# Fitting a minibinder to a DUF4442 domain

This site on a DUF4442 domain-containing protein from Bacteroidota poses a mixed chemical problem. A largely nonpolar helix lies between strands with exposed backbone groups, so a binder must cover greasy surface while replacing hydrogen bonds to water. All structures and binding outcomes here are computed predictions, and experiments might disagree.

Target sequence: MLNKLPAAFFAGLRIEFFNETKAAVAVKQKWFNKNPFGSVYFAVLTMAAEMSTGVLCMANIYKRNPAVSMLVIKTEAVFYKKATGKILFTCLNGTAITALIDDAIATGEGRTIACQSTGRNEAGEIVAEIYCTWSFKVKTIKQ

Starting binder: NVFDDGLVIGGPVTDEMNEVAARAMAEAIERIEREGSDNPQQDVYEALFEALRAVLRAARENQ

Predicted structure:
């Protein structure tokens, strides 16, 4: 199903920046990811936006004890402009994600957070705002 | 916290790191197709993150 196509598909996505508070993922317009109207497929845009939120989530749950699972449970998107050229999706929610996951681990309670990723073209114009709601569950340690 | 152990990306991500991350994600997807997974999305993100850390560890050891 996804053996060779996912590798080619992900080659259109690039992580440009990644630290504790921010992640930015670019989508370069390519022949395989544009629709008949000359813009990047919105599913590809959504994938880049999700990745900008998901890498921040993963950085906060990676190798934690107790283990924490992450799962996207809702995606919402607003598209403002035709997405041509290079689109950069930036998520600035890193600090809020860290606080939420630290709280989930401290309490043992599941938590959810809506993370926003803003897609901008090369001219700096917002072409999309995409929200990914992540659900975190803390693995229960049996006695 | 992964950011505390000194093997964390703290800024720009290189072309090499992106290539390694993309390959790791593709390999994770192939494994999920073959063997299944309780949380495929998390497995892909974990593979990506682990690959980035491996590149940073190798660079640190060459200093």
């Amino acid at each position: 199903m996804l053996n060779k196509l996912p590798a080619a598909f992900f080659a259109g996505l690039r992580i440009e920046f990644f630290n504790e508070t921010k992640a930015a993922v670019a989508v370069k317009q390519k022949w395989f990811n544009k629709n008949p109207f000359g813009s990047v497929y919105f599913a590809v845009l959504t994938m880049a936006a999700e990745m900008s939120t998901g890498v921040l989530c993963m950085a906060n749950i990676y190798k934690r004890n107790p283990a924490v699972s992450m799962l996207v449970i809702k995606t919402e998107a607003v598209f403002y402009k035709k997405a041509t050229g290079k689109i950069l999706f930036t998520c600035l929610n890193g600090t809020a994600i860290t606080a939420l996951i630290d709280d989930a681990i401290a309490t043992g309670e599941g938590r959810t957070i809506a993370c926003q990723s803003t897609g901008r073209n090369e001219a700096g114009e917002i072409v999309a705002e995409i929200y990914c709601t992540w659900s975190f569950k803390v693995k229960t340690i049996k006695q | 916290n992964v950011f505390d152990d000194g093997l964390v990306i703290g800024g720009p991500v290189t072309d090499e790191m992106n290539e390694v991350a993309a390959r790791a994600m593709a390999e994770a997807i192939e494994r999920i197709e073959r063997e299944g997974s309780d949380n495929p999305q998390q497995d892909v993100y974990e593979a990506l993150f682990e690959a980035l850390r491996a590149v940073l560890r190798a660079a640190r050891e060459n200093q």

The 63-residue binder runs a loop along target residues 15–20, sets its first helix beside that stretch, and lays its second across target Met51, Val55 and Met58. Each mutant is built on and compared with the reference, the best design so far. Changes always refer to the binder.

## 1. G11F, N18W, F49V

With G11F, N18W and F49V, the predicted hold is about as firm as the starting reference's. Binder position 11 loses its backbone hydrogen bond to target Phe18, and Val49 covers less than phenylalanine did. Binder Trp18 newly reaches target Leu13 and Met51, which may compensate. The reference stands.

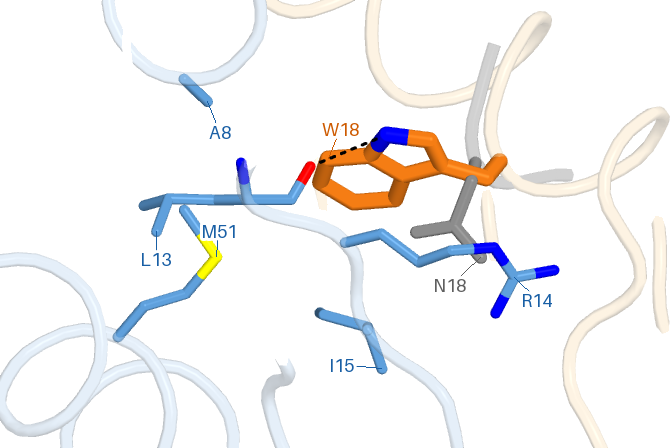
N18W, with the old side chain gray, the new one orange, and target residues including Leu13, Arg14, Ile15 and Met51 blue. Only one of the repeated predictions is pictured each time, with dashes for its possible hydrogen bonds; the text follows the consensus of the predictions, so the two can differ.

## 2. F3K, N18E

For F3K with N18E, computed binding decreases. Lysine gives up most of binder Phe3's packing against target Asn19, Glu20 and Ala59. Glutamate loses binder Asn18's hydrogen bond to the target Ile15 backbone, plausibly because a carboxylate cannot donate one.

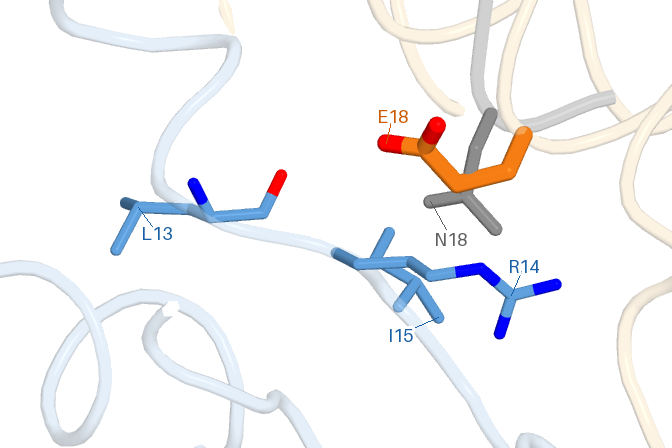
N18E beside target Leu13, Arg14 and Ile15.

## 3. G11Y, I29N, F49S

With G11Y, I29N and F49S in place, the target is predicted to be engaged far worse. Serine only grazes the patch that binder Phe49 covered, Asn29 leaves target Leu2 and Phe10, and the loop's backbone bond to target Phe18 disappears. The losses probably add up.

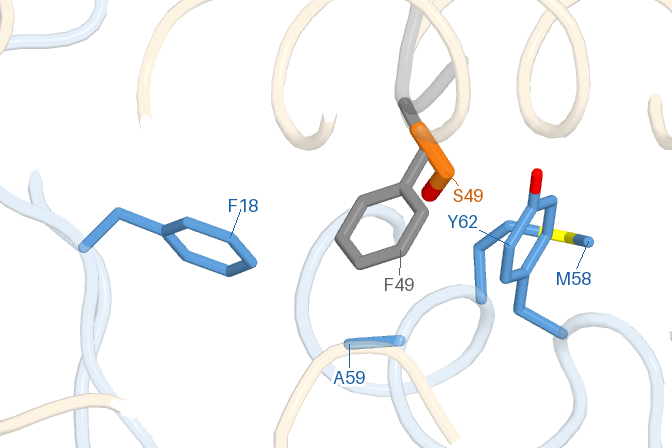
F49S facing target Phe18, Met58, Ala59 and Tyr62.

## 4. F3Y, E50D

The modelled hold of the F3Y, E50D mutant is neither clearly firmer nor looser. Both changes conserve their chemistry: binder Tyr3 still rests against target Glu20 and Ala59, and the shorter Asp50 still hydrogen-bonds to target Tyr62. Neither is retained.

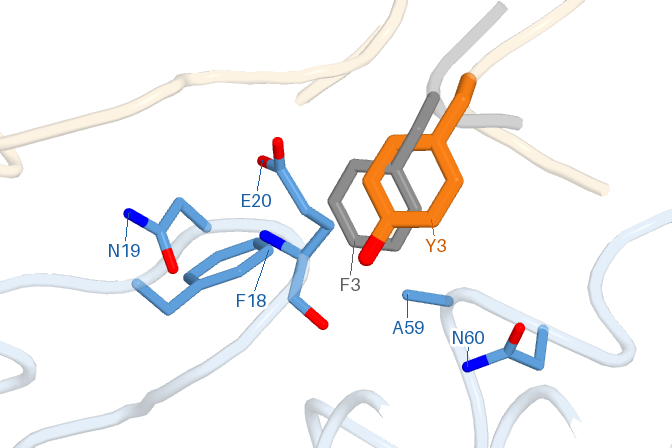
F3Y near target Asn19, Glu20 and Ala59.

## 5. A22I, L48E

A22I with L48E brings a large decrease in predicted binding. Binder Ile22 finds target Phe9, but Glu48 abandons leucine's contacts with target Ile15 and Val55. The binder shifts, breaking its backbone bonds to target Glu16 and Phe18. I suspect the cost of putting a charge on nonpolar surface.

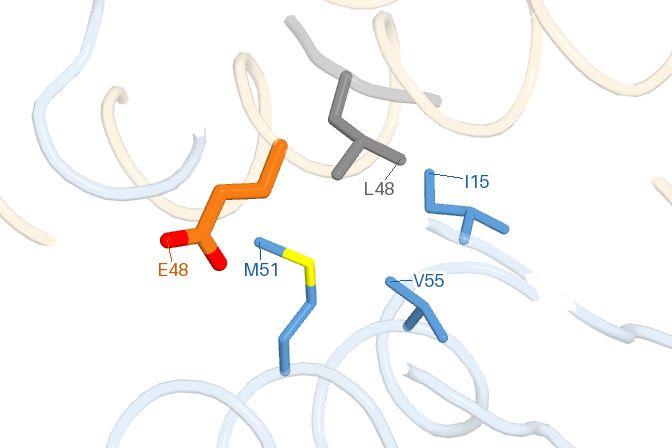
L48E among target Ile15, Met51 and Val55.

## 6. I9N, G11I, E30L

Carrying I9N, G11I and E30L, the binder is expected to engage worse than the reference. Target Phe18 loses both the packing of binder Ile9 and the backbone bond from Gly11. Leu30 also lets go of target Asn3, so the loop may not be solely responsible.

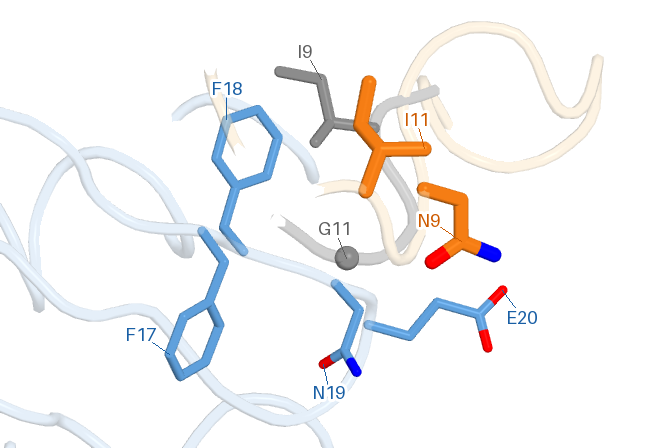
G11I and I9N along target Phe17, Phe18, Asn19 and Glu20.

## 7. V13L, Q41Y

V13L and Q41Y loosen the predicted hold. Binder Tyr41 keeps a hydrogen bond to target Glu50 but drops the one to the Val72 backbone. Binder Leu13 merely brushes target Ile15, and both backbone bonds to that strand vanish, suggesting that shape matters at position 13.

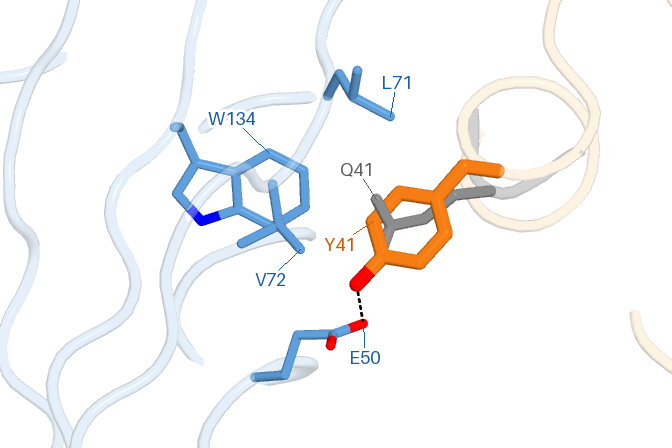
Q41Y against target Glu50, Leu71, Val72 and Trp134.

## 8. V13L, L48K

Computed binding falls for V13L with L48K. Binder Leu13 again fails to pair with target Glu16, and the backbone bond to target Phe18 passes from binder Gly11 to Ile9. Lys48 contacts target Ile15 and Met51, probably poor company for its charge.

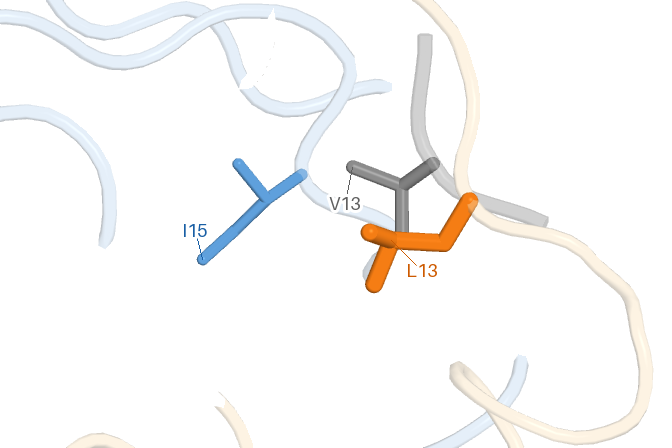
V13L near target Ile15, with the old binder superimposed on the new pose.

## 9. D15E, N18Y

With D15E and N18Y, modelled engagement is worse. Binder Glu15 preserves the salt bridge to target Arg14, while Tyr18 bonds to the target backbone at Phe10 and Leu13 instead of Ile15. Binder Val13 loses target Phe17, and binder Arg53 approaches the like-charged target Lys63. Either could contribute.

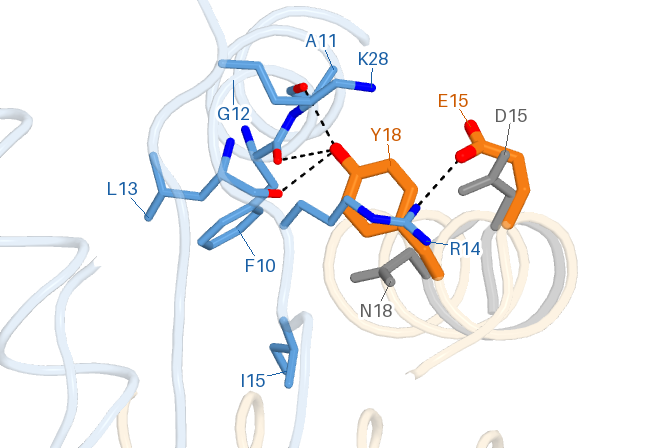
N18Y and D15E around target Phe10, Leu13, Arg14 and Ile15.

## 10. P12E, L56F

Judged against the reference, P12E with L56F gives a firmer predicted hold. The contacts do not readily explain it: binder Glu12 loses proline's packing on target Phe17, and Phe56 only skims target Phe18. Elsewhere, binder Val8 and Leu52 gain packing while Ile9 loses it. This mutant becomes the reference.

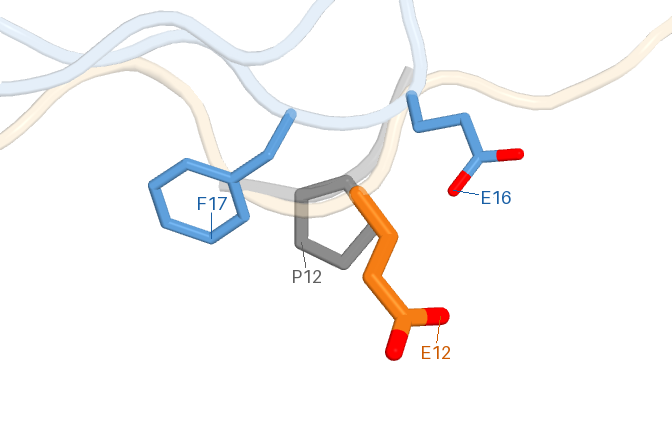
P12E beside target Glu16 and Phe17.

## 11. G10D, E12P, A21V

G10D, E12P and A21V increase computed binding further. Binder Asp10 hydrogen-bonds to target Asn19, the restored Pro12 sits on target Phe17 again, and Val21 lightly touches target Phe9. A better-seated loop is a reasonable explanation, though no change is isolated. This is the new reference, with Phe56 carried along.

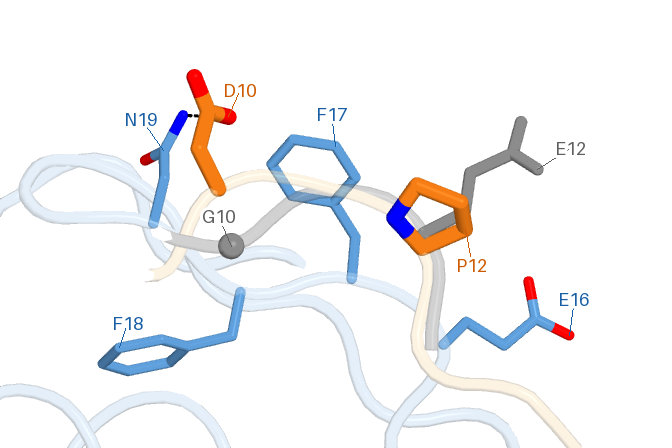
G10D and E12P along target Glu16, Phe17, Phe18 and Asn19.

## 12. I9T, G11Y, L52I

With I9T, G11Y and L52I, predicted engagement is far worse. Although binder Ile52 adds contact with target Ile15, the pose shifts and the loop loses its hydrogen bonds to target Phe18 and Asn19. Strand pairing here may need glycine's small size or backbone freedom.

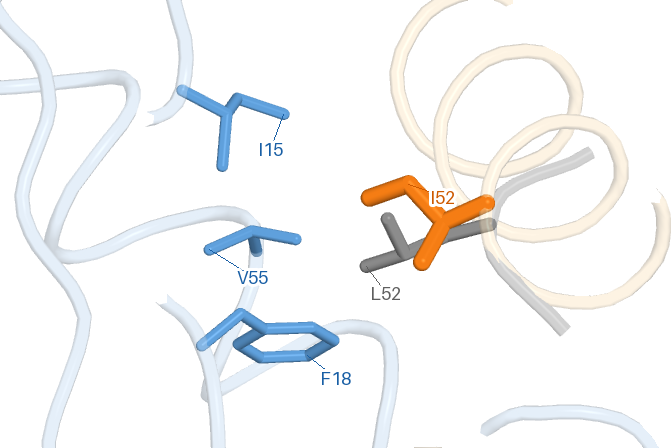
L52I among target Ile15, Phe18 and Val55.

## 13. F3Y, V13I

F3Y and V13I leave the expected hold about the same, and the reference stays. Binder Tyr3 makes little contact. Unlike leucine, Ile13 preserves valine's packing and its backbone bond to target Glu16, perhaps because isoleucine shares the β-branching that favors an extended chain.

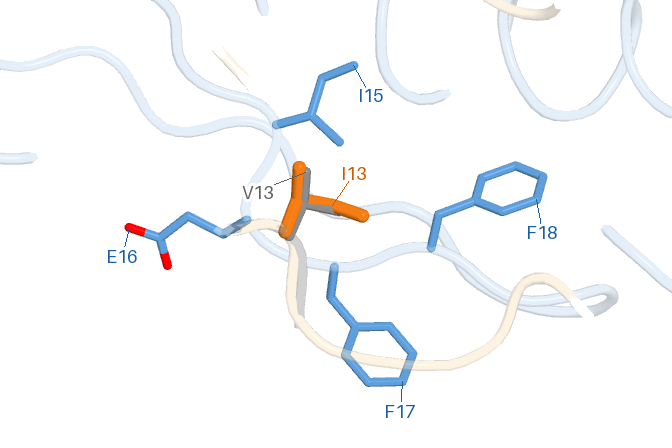
V13I against target Ile15, Glu16, Phe17 and Phe18.

## 14. Q41R, Y45F

For Q41R with Y45F, predicted binding is essentially unchanged. Binder Arg41 forms a salt bridge with target Glu50. Phe45 loses the tyrosine hydroxyl's hydrogen bonds but keeps the ring's packing. Either the hydroxyl is dispensable or the salt bridge offsets its loss. Neither change is kept.

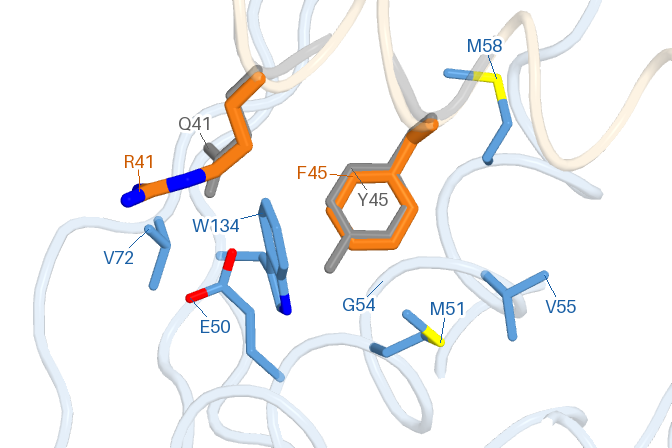
Y45F and Q41R with target Glu50, Met51, Val55, Val72 and Trp134.

## 15. P12S, Q41G, Y45R

With P12S, Q41G and Y45R, the target is engaged far worse in the model. Binder Ser12 and Gly41 make no lasting contact, and the binder adopts a different pose. Arg45 pairs with target Glu50 but leaves the pocket around Val55, Met58 and Trp134, likely a costly trade.

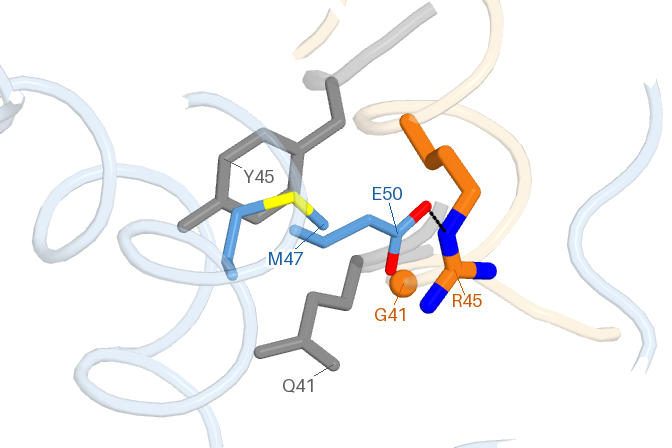
Y45R and Q41G near target Met47 and Glu50, with the old binder superimposed on the new pose.

## 16. E19Q, F49W

The computed hold with E19Q and F49W roughly matches the reference, which remains. Binder position 19 stays off the interface. Trp49 covers the same target residues as phenylalanine, Phe18, Met58, Ala59 and Tyr62, so the larger ring appears to fit without adding much.

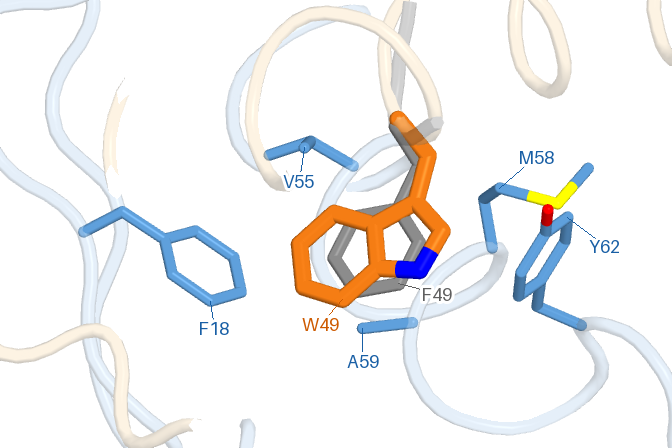
F49W over target Phe18, Val55, Met58, Ala59 and Tyr62.

## 17. V13M, Y45F

Predicted binding decreases with V13M and Y45F. Binder Phe45 again fills its pocket, but the unbranched Met13 loses the backbone bond to target Glu16 and the packing on Phe17. That echoes leucine, although the missing hydroxyl could also matter without binder Arg41.

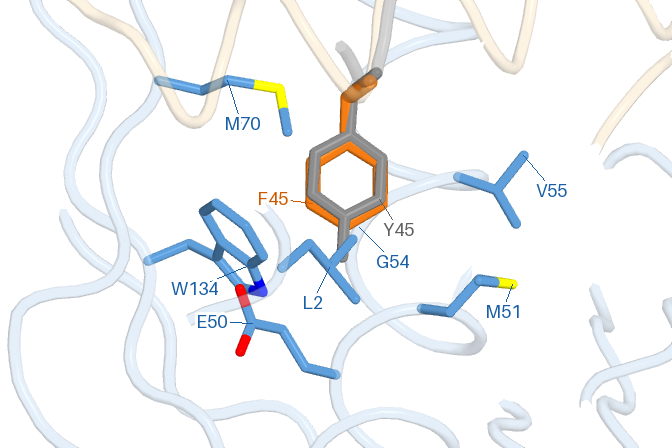
Y45F among target Leu2, Glu50, Met51, Val55, Met70 and Trp134.

## 18. D10Y, G11F, M25V

With D10Y, G11F and M25V, expected engagement is far worse. Binder Val25 still contacts target Phe9, so the loop is the likelier cause. Its hydrogen bonds to target Asn19 and Phe18 disappear, and binder Phe11 replaces Pro12 against target Phe17.

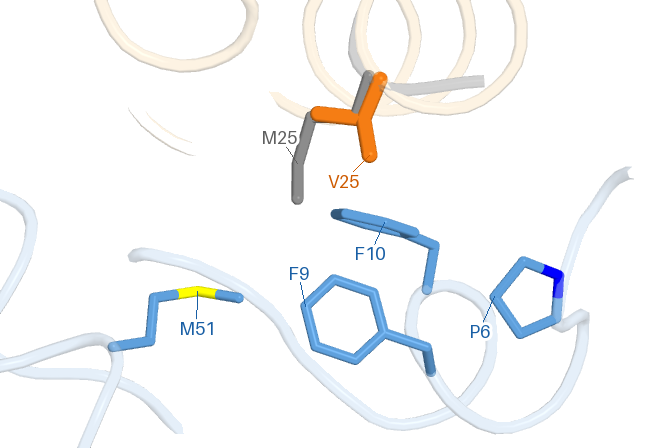
M25V near target Pro6, Phe9, Phe10 and Met51.

## What this target wants

The best predicted binder is mutant 11, which differs from the start by G10D, A21V and L56F.

Final sequence: NVFDDGLVIDGPVTDEMNEVVARAMAEAIERIEREGSDNPQQDVYEALFEALRAVFRAARENQ

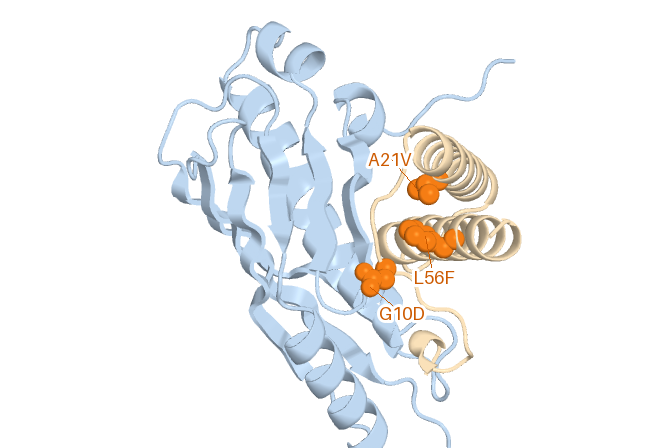
The final complex, with the target pale blue, the binder pale orange, and side chains that differ from the start as orange spheres.

The predictions favor a binder loop that pairs with the target backbone at Glu16 and Phe18. That means glycine at binder position 11 and β-branched valine or isoleucine at 13, with Asp10 reaching target Asn19. On the first helix, Asn18 supplies a hydrogen bond to the same strand.

On the binder's second helix, they favor an aromatic ring at 45, leucine at 48 and a hydrophobic side chain at 49, with glutamine or arginine at 41 facing target Glu50. Binder Asp10, Val21 and Phe56 each arrive with other changes, so their individual worth is unresolved.

The changes to avoid, all judged in combination, are charge at 45 or 48, serine at 49, and leucine or methionine at 13. Bulk at 11 is also risky: it always costs a backbone bond, and predicted binding falls in every such mutant except the first.